# Fitting a helical minibinder to a ParB/Sulfiredoxin domain

The chemical problem at this site was to cover exposed leucine, isoleucine, proline and tyrosine side chains while also satisfying the polar backbone of the loops among them. The target was a ParB/Sulfiredoxin domain-containing protein from Actinomycetes, possibly a single domain of it, and the binder was a 65-residue minibinder. All structures and binding effects described here were computed, not observed in experiments.

Target sequence: MVARPGCSPAGQSERAGPWARRRWQQEPEEHDYPAAASYLSLIAPSEVVEATVSALRSAPINTHKAKDVLGASQLPLLPRDNKHVDHDLHKIAKNKPLSPVLIIRGHLTCGIPAQIADGYHRVCASYHVDENVNIPARIADYPR

Starting binder: GEEEKEEALLQLARNYYSYVFKQGQKVLIDDDISEEEIEEIKKKREEAQKYYEEQVKKVEEYYNQ

Here is the predicted structure of the unmutated complex.
Amino acid sequence: MVARPGCSPAGQSERAGPWARRRWQQEPEEHDYPAAASYLSLIAPSEVVEATVSALRSAPINTHKAKDVLGASQLPLLPRDNKHVDHDLHKIAKNKPLSPVLIIRGHLTCGIPAQIADGYHRVCASYHVDENVNIPARIADYPR
Amino acid sequence: GEEEKEEALLQLARNYYSYVFKQGQKVLIDDDISEEEIEEIKKKREEAQKYYEEQVKKVEEYYNQ
């Protein structure tokens, strides 16, 4: 009897049910796309940025572990006391939803890491909670 | 030959993208970066892109002559 409640995947399914969906918005915020464009303009010319953001808007949501997103991007884990990470940690603690992340795939043959075009602090905050947490993301490729 | 051309073009691409991605990551990591620094990064990316495109043209002219 005791093993049933403590060993059941149902205890974990409370996180996978409506709570899992409510902790993440189903889609990015509209303003996340101009934010991604602003970042990408640092690393690509305007026509590439426009094509890439257009591809992000139409990309399906896929999930990846927080640790894998940081690893593929070759970005450090920002500390808990980073002001933006701390802000997102407070959202998580209050069960407020976070916006899905926007990612551009890398190219292994060229040594190009993935780029977190929007959502780096949300990934870090999620990692601090659990490095294996699934991060919903729209993922696109650079054109050509 | 074609292998030498491809290796030269790949090296140019690696140098250019390594540079621009490092600049982009600096903006992501540094929460206190100023608007003036961001504009300088954009200017330098444009300069690096022009240089990269010039070098690509030189490689292609050398091997396609």

The binder faced the target with two helices and the loop joining them. Each round edited the best binder so far, called the reference, and was compared with it.

## Round 1: Q25R

Binder Q25, in helix 1, hydrogen-bonded to the backbone of target S73 and lay against L75. Following Q25R, the complex showed essentially unchanged predicted binding, and the reference stayed. Arginine kept the L75 contact but missed the backbone bond, and binder D31 lost its hydrogen bond to target H121. The longer, charged side chain apparently offered no net advantage here.

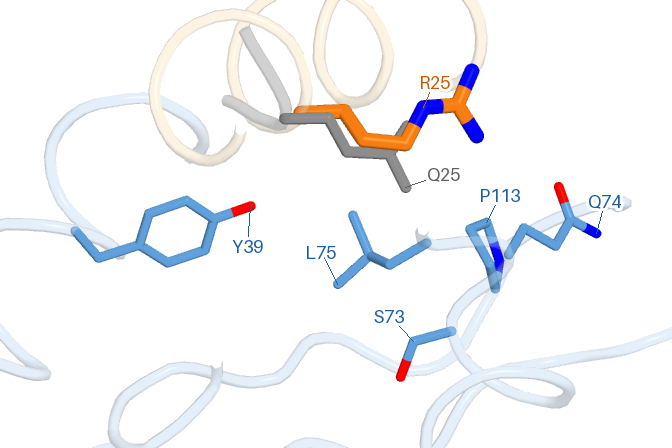
Q25R near target S73, Q74 and L75, with the old side chain in gray, the new one in orange and target residues in blue. In every panel, a dashed line is a polar contact in that particular model; the description keeps to bonds found in a majority of the models.

## Round 2: F21G, L28F, I38Y and Q49I

In helix 1, binder F21 touched target I43, I112, Q115 and Y142, while L28 sat against target Y39, L75 and Y120. In helix 2, I38 grazed target L42 and Q49 met target P45. This variant was predicted to bind far worse and was dropped. It could not be placed reliably on the target. Removing one ring and crowding another site were plausible causes, but no edit was isolated.

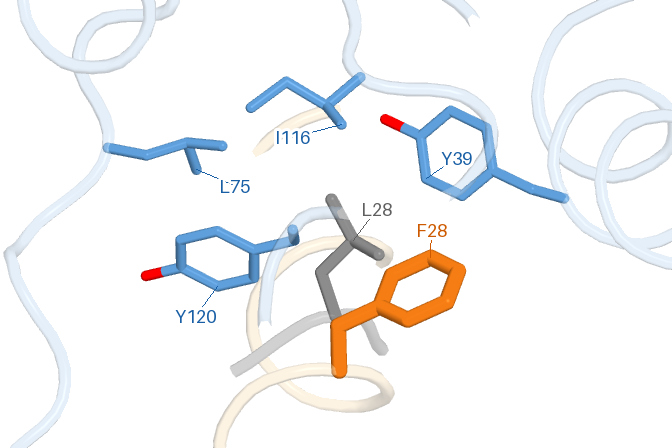
L28F among target Y39, L75, I116 and Y120.

## Round 3: Y16F

Binder Y16, in helix 1, only brushed target I43. As for Y16F, predicted binding was about the same, and the edit was not kept. Phenylalanine made no persistent target contact, suggesting that the lost hydroxyl had contributed little at this edge position.

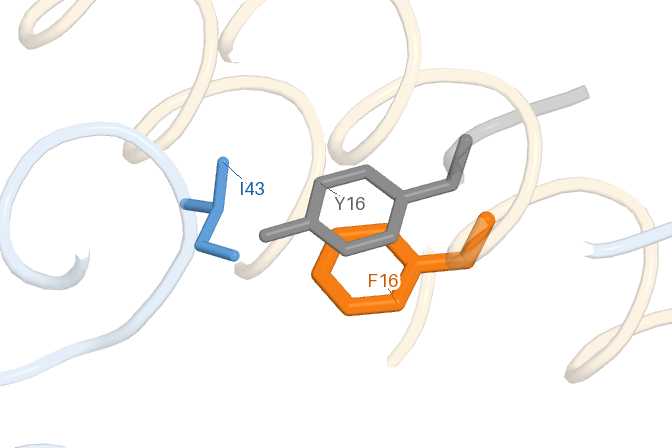
Y16F beside target I43.

## Round 4: F21I

The ring of binder F21 reached target I43, I112, Q115 and Y142. What F21I did was strengthen predicted binding, and the variant became the reference. Isoleucine retained only I43 and Q115, and binder L28 lost touch with target L75. Fewer contacts did not explain the gain, though a compact aliphatic group may have fitted more comfortably than the ring.

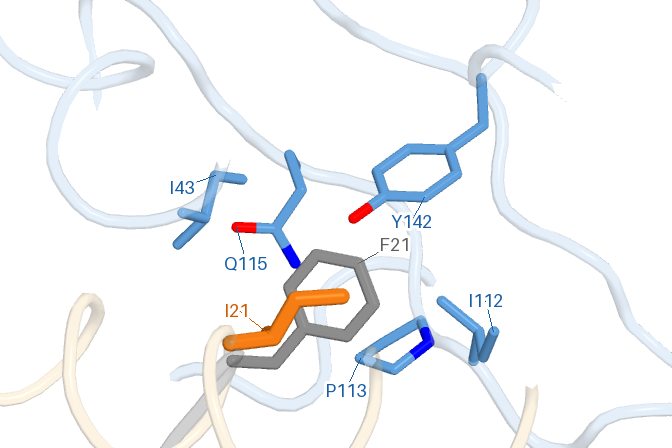
F21I with target I43, I112, P113, Q115 and Y142.

## Round 5: I21V, L28V, I41W and R45N

Binder I21 touched target I43 and Q115, and L28 touched target Y39 and Y120. In helix 2, I41 rested on target L42, while R45 bonded to the target's S41 backbone and lay along L42, I43 and A44. Following these edits, predicted binding fell sharply, and the reference stood. No dependable binding geometry emerged. Shortening three side chains while enlarging a fourth may have spoiled the fit, but their effects could not be separated.

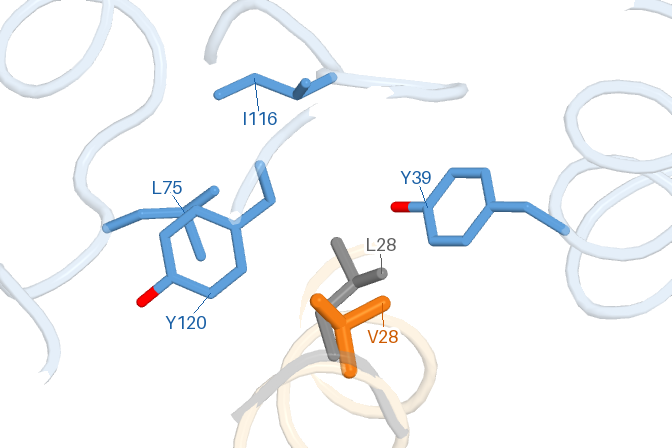
L28V among target Y39, L75, I116 and Y120.

## Round 6: R45A

Binder R45 ran along target L42, I43 and A44 and hydrogen-bonded to the S41 backbone. The R45A variant was predicted to bind worse and was set aside. Alanine scarcely reached target L42, and binder I41 lost its contact with that residue too. Arginine's long chain and polar tip probably helped seat helix 2.

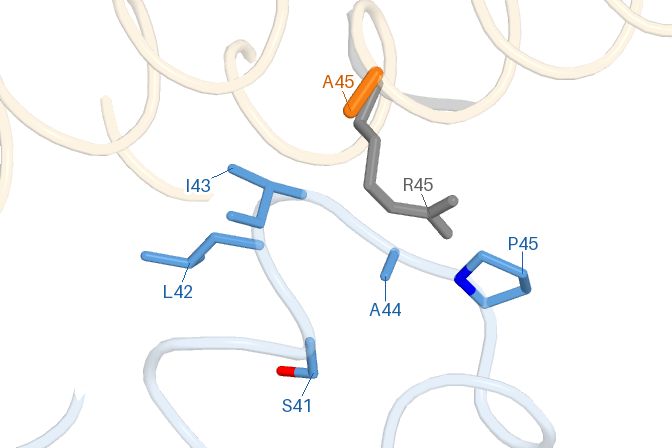
R45A beside the target stretch from S41 to P45.

## Round 7: I33K

Binder I33, in the connecting loop, had no lasting contact with the target. With I33K, predicted binding improved, and the edit was carried forward. Lysine made no lasting contact either, but binder I21 gained target I112 and P113, while D31 stopped resting against target K83. The effect was presumably indirect, perhaps because a polar residue suited the loop and subtly shifted the binder.

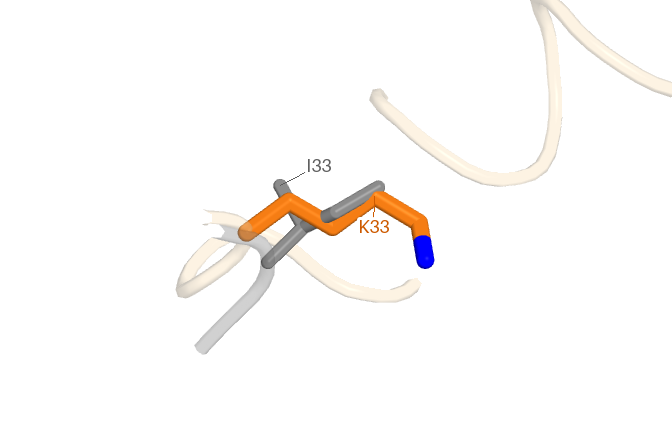
I33K, with no target residue close enough to be drawn.

## Round 8: Q25R

In the updated reference, binder Q25 still bonded to the target's S73 backbone and touched L75. What Q25R did this time was greatly reduce predicted binding, so it was not retained. Arginine merely skimmed target Y39, S73, Q74, L75 and Q115, and binder I21 lost target P113. A defined hydrogen bond had given way to loose contacts, although that alone did not explain the contrast with round 1.

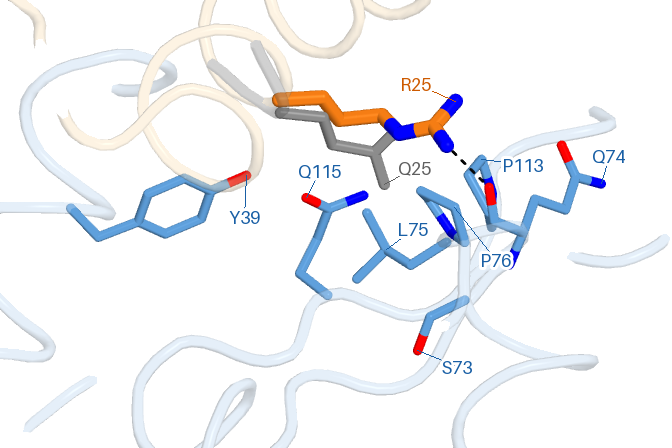
Q25R amid target Y39, S73, Q74, L75 and Q115.

## Round 9: V20I, Q25R, K33I and E35D

Binder V20, in helix 1, lay against target I43, and Q25 engaged target S73 and L75. Neither K33 nor E35, in helix 2, held a steady target contact. Following these edits, the complex showed weaker predicted binding, and the reference was unchanged.

I20 kept the I43 contact, and R25 touched L75 and bonded to the target backbone at S73 and A114. The backbone of binder L28 gained a bond to target H121. However, binder I21, I29 and D31 lost target P113, L75 and H84, respectively. Those losses, or the reversal of I33K, may have outweighed the new bonds.

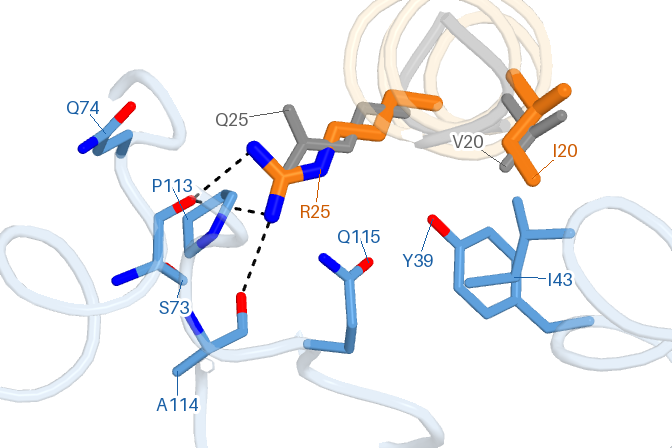
Q25R and V20I with target I43, S73 and A114.

## Round 10: Y17N, Q23N, G24A and Q25R

All four positions lay in helix 1. Binder Y17 rested on target I112, Q23 had no stable contact, G24 grazed target Y39, L42 and I43, and Q25 engaged target S73 and L75. This variant was predicted to bind better and became the reference.

N17 kept I112 and added a hydrogen bond to the target's C110 backbone, while N23 stayed clear of the target. The A24 methyl group settled against Y39 and L42. R25 bonded to the S73 and Q74 backbone and lay along Q74 and L75. Elsewhere, binder L28 regained target L75, I21 lost target Q115, and R45 exchanged its bond to target S41 for contact with P45. Closer packing and backbone recognition probably helped, but the credit belonged to the set.

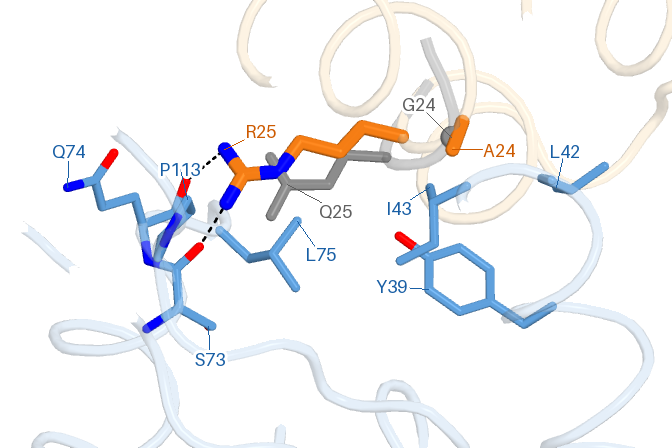
Q25R and G24A with target Y39, L42, S73, Q74 and L75.

## Round 11: I29N

Binder I29, near the end of helix 1, covered target L75 and P76. As for I29N, predicted binding suffered, and isoleucine stayed. Asparagine held no steady contact, and binder R25 no longer lay against target Q74. A small amide was probably a poor partner for this nonpolar patch.

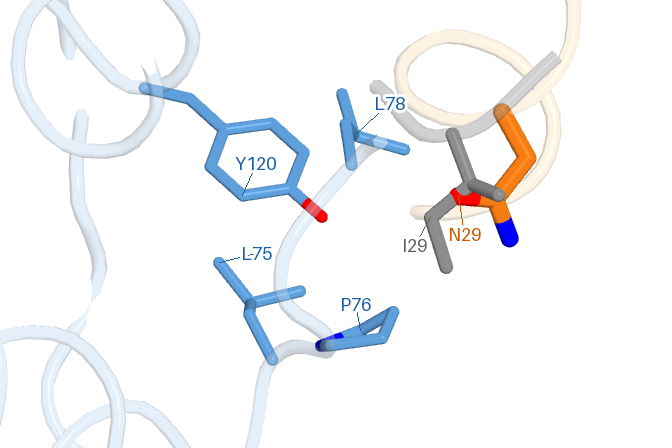
I29N near target L75, P76 and L78.

## Round 12: I29W

Binder I29, against target L75 and P76, was next replaced with tryptophan. What I29W did was lower predicted binding, so it was discarded. The indole touched target L78 instead, and binder R25 gained a bond to the target's A114 backbone but no longer rested on Q74. Both substitutions abandoned L75 and P76, suggesting that shape mattered as well as hydrophobicity.

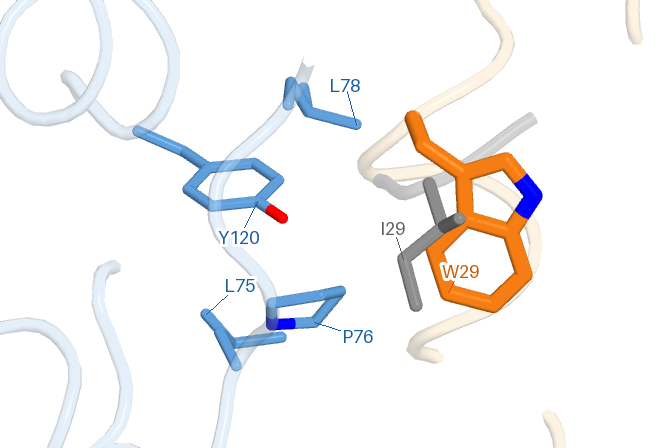
I29W near target L75, P76 and L78.

## Round 13: I21L

Binder I21 now rested on target I112. Following I21L, the complex showed about the same predicted binding, and the reference kept isoleucine. Leucine made the same contact, so the site appeared to accept either branching pattern at this size.

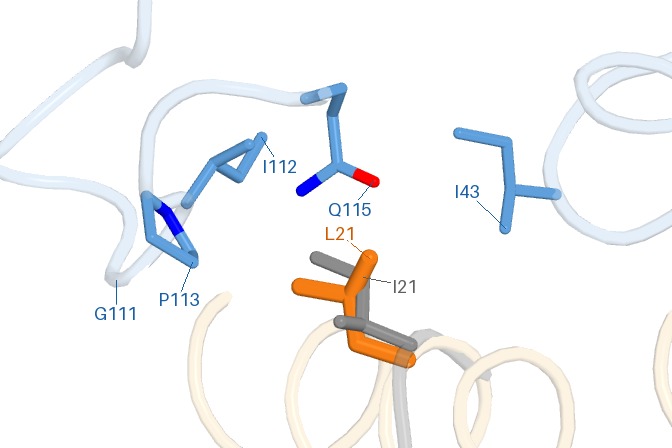
I21L with target I43, I112, P113 and Q115.

## Round 14: R14M

Binder R14, in helix 1, bonded to the target's T109 backbone and lay against C110. The R14M variant was predicted to bind worse and was not adopted. Methionine preserved the C110 contact but could not donate the hydrogen bond, and binder L10 lost C110. The polar tip probably secured this end of the helix.

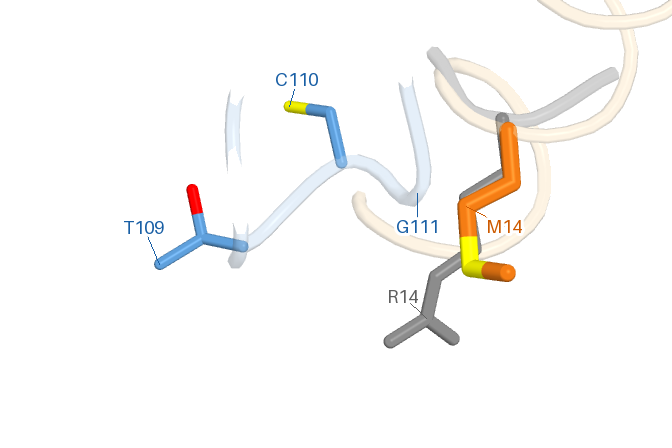
R14M beside target T109, C110 and G111.

## Round 15: N17F

Binder N17 bonded to the target's C110 backbone and touched I112. With N17F, predicted binding declined, and asparagine was retained. Phenylalanine kept I112 but not the bond, while binder L10 lost target C110 and I21 moved from target I112 to Q115. New bonds from binder Y16 and R45 to the target's I43 and S41 backbone, respectively, evidently did not compensate. The amide seemed more useful here than a ring.

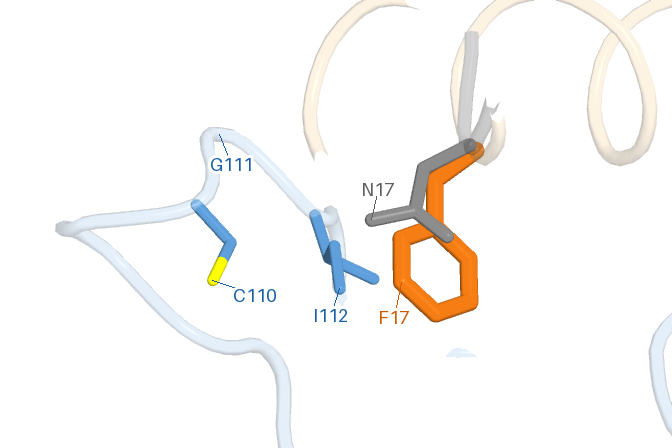
N17F beside target C110, G111 and I112.

## Round 16: L28E

Binder L28 nestled among target Y39, L75 and Y120. What L28E did was severely weaken predicted binding, and the reference stood. The variant had no trustworthy placement on the target. Burying a carboxylate in this hydrophobic cluster would probably have cost hydration with little in return.

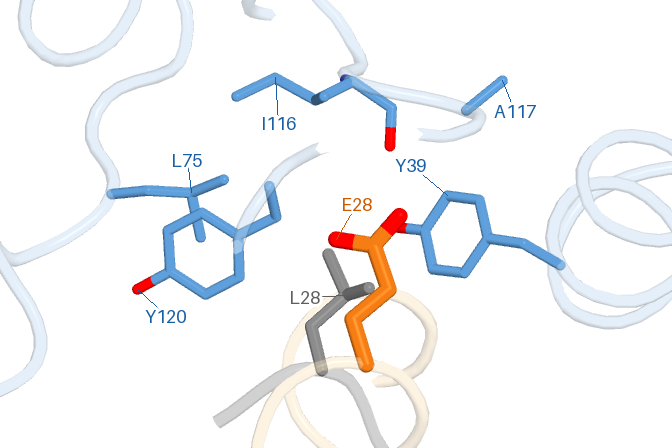
L28E, laid onto the earlier design's pose, among target Y39, L75, I116 and Y120.

## Round 17: Y16F, V20E, R25L and R45L

Binder Y16 brushed target I43, and V20 rested on it. R25 engaged target S73, Q74 and L75, while R45 lay along target I43, A44 and P45. Following these edits, predicted binding was far poorer, and none was kept. The bound arrangement was too uncertain to assign contacts. Charge beside I43 and the loss of R25's backbone bonds were plausible causes, though neither was tested alone.

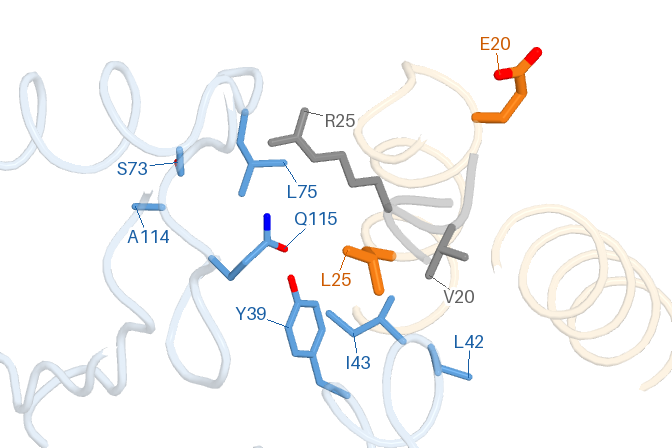
R25L and V20E with target Y39, I43, S73 and L75.

## Round 18: A24F

The methyl group of binder A24 sat against target Y39 and L42. The A24F variant was predicted to bind far worse and was rejected. No convincing complex was obtained. This position had accommodated glycine and alanine, so a phenyl ring probably exceeded the available space.

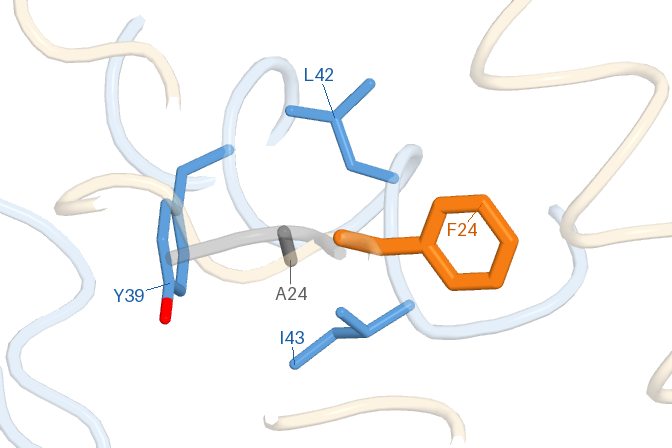
A24F against target Y39, L42 and I43.

## Round 19: N17P

Binder N17 linked helix 1 to the target's C110 backbone and touched I112. As for N17P, predicted binding deteriorated greatly, and the reference was unchanged. Proline kept I112 but lost the hydrogen bond. Binder L10, I21 and R45 lost target C110, I112 and P45, respectively, although R45 regained its bond to target S41. Proline may also have distorted the helix, which would explain a larger penalty than phenylalanine's.

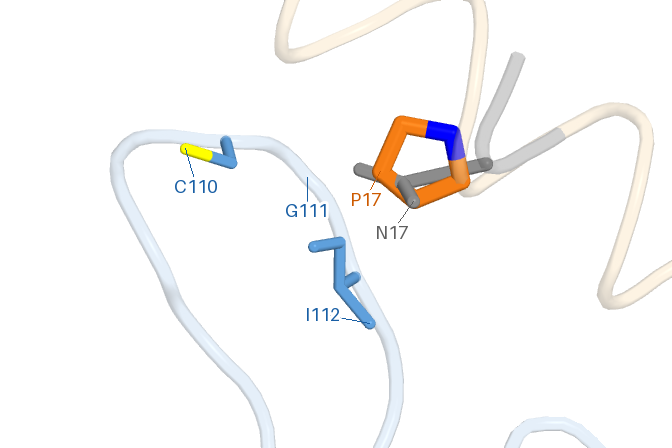
N17P beside target C110, G111 and I112.

## The resulting binder

The best design was the reference from round 10, carrying Y17N, F21I, Q23N, G24A, Q25R and I33K. Its predicted binding was far better than the starting design's, and its interface was modelled with confidence.

Final binder: GEEEKEEALLQLARNYNSYVIKNARKVLIDDDKSEEEIEEIKKKREEAQKYYEEQVKKVEEYYNQ

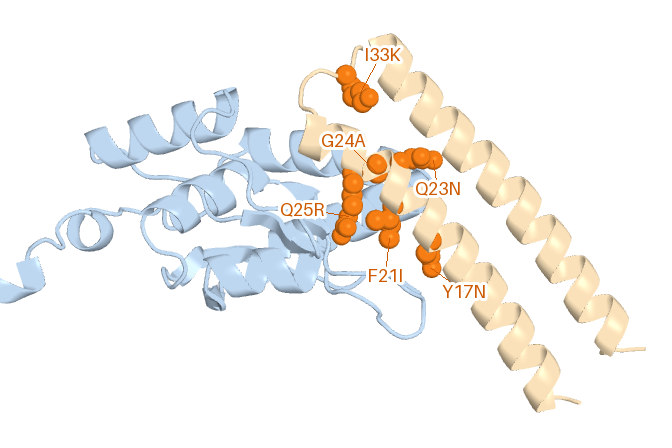
The final complex, with the target in pale blue, the binder in pale orange and side chains that differ from the start as orange spheres.

## What the predictions favored

The predictions favored a closely fitted nonpolar face on helix 1. Binder L28 sat among target Y39, L75 and Y120, I29 covered target L75 and P76, and V20 and V27 met target I43 and L42, respectively. Position 21 suited isoleucine or leucine, and position 24 needed a very small side chain such as alanine.

Around that face, they favored hydrogen-bond donors aimed at the target's loop backbone: binder R14 at T109 and N17 at C110. R25 reached target S73 and Q74, but belonged to a better design only alongside the other round 10 edits. Binder D31 bonded to target N82 and H121. In helix 2, I41 and K42 leaned on target L42, and arginine was preferred to alanine along target I43 to P45. Off the interface, lysine was preferred to isoleucine at binder position 33.

The binder changes to avoid, by these predictions, were charge at 28, bulk at 24, a small polar or oversized residue at 29, proline at 17, and loss of the side-chain donors at 14 and 17.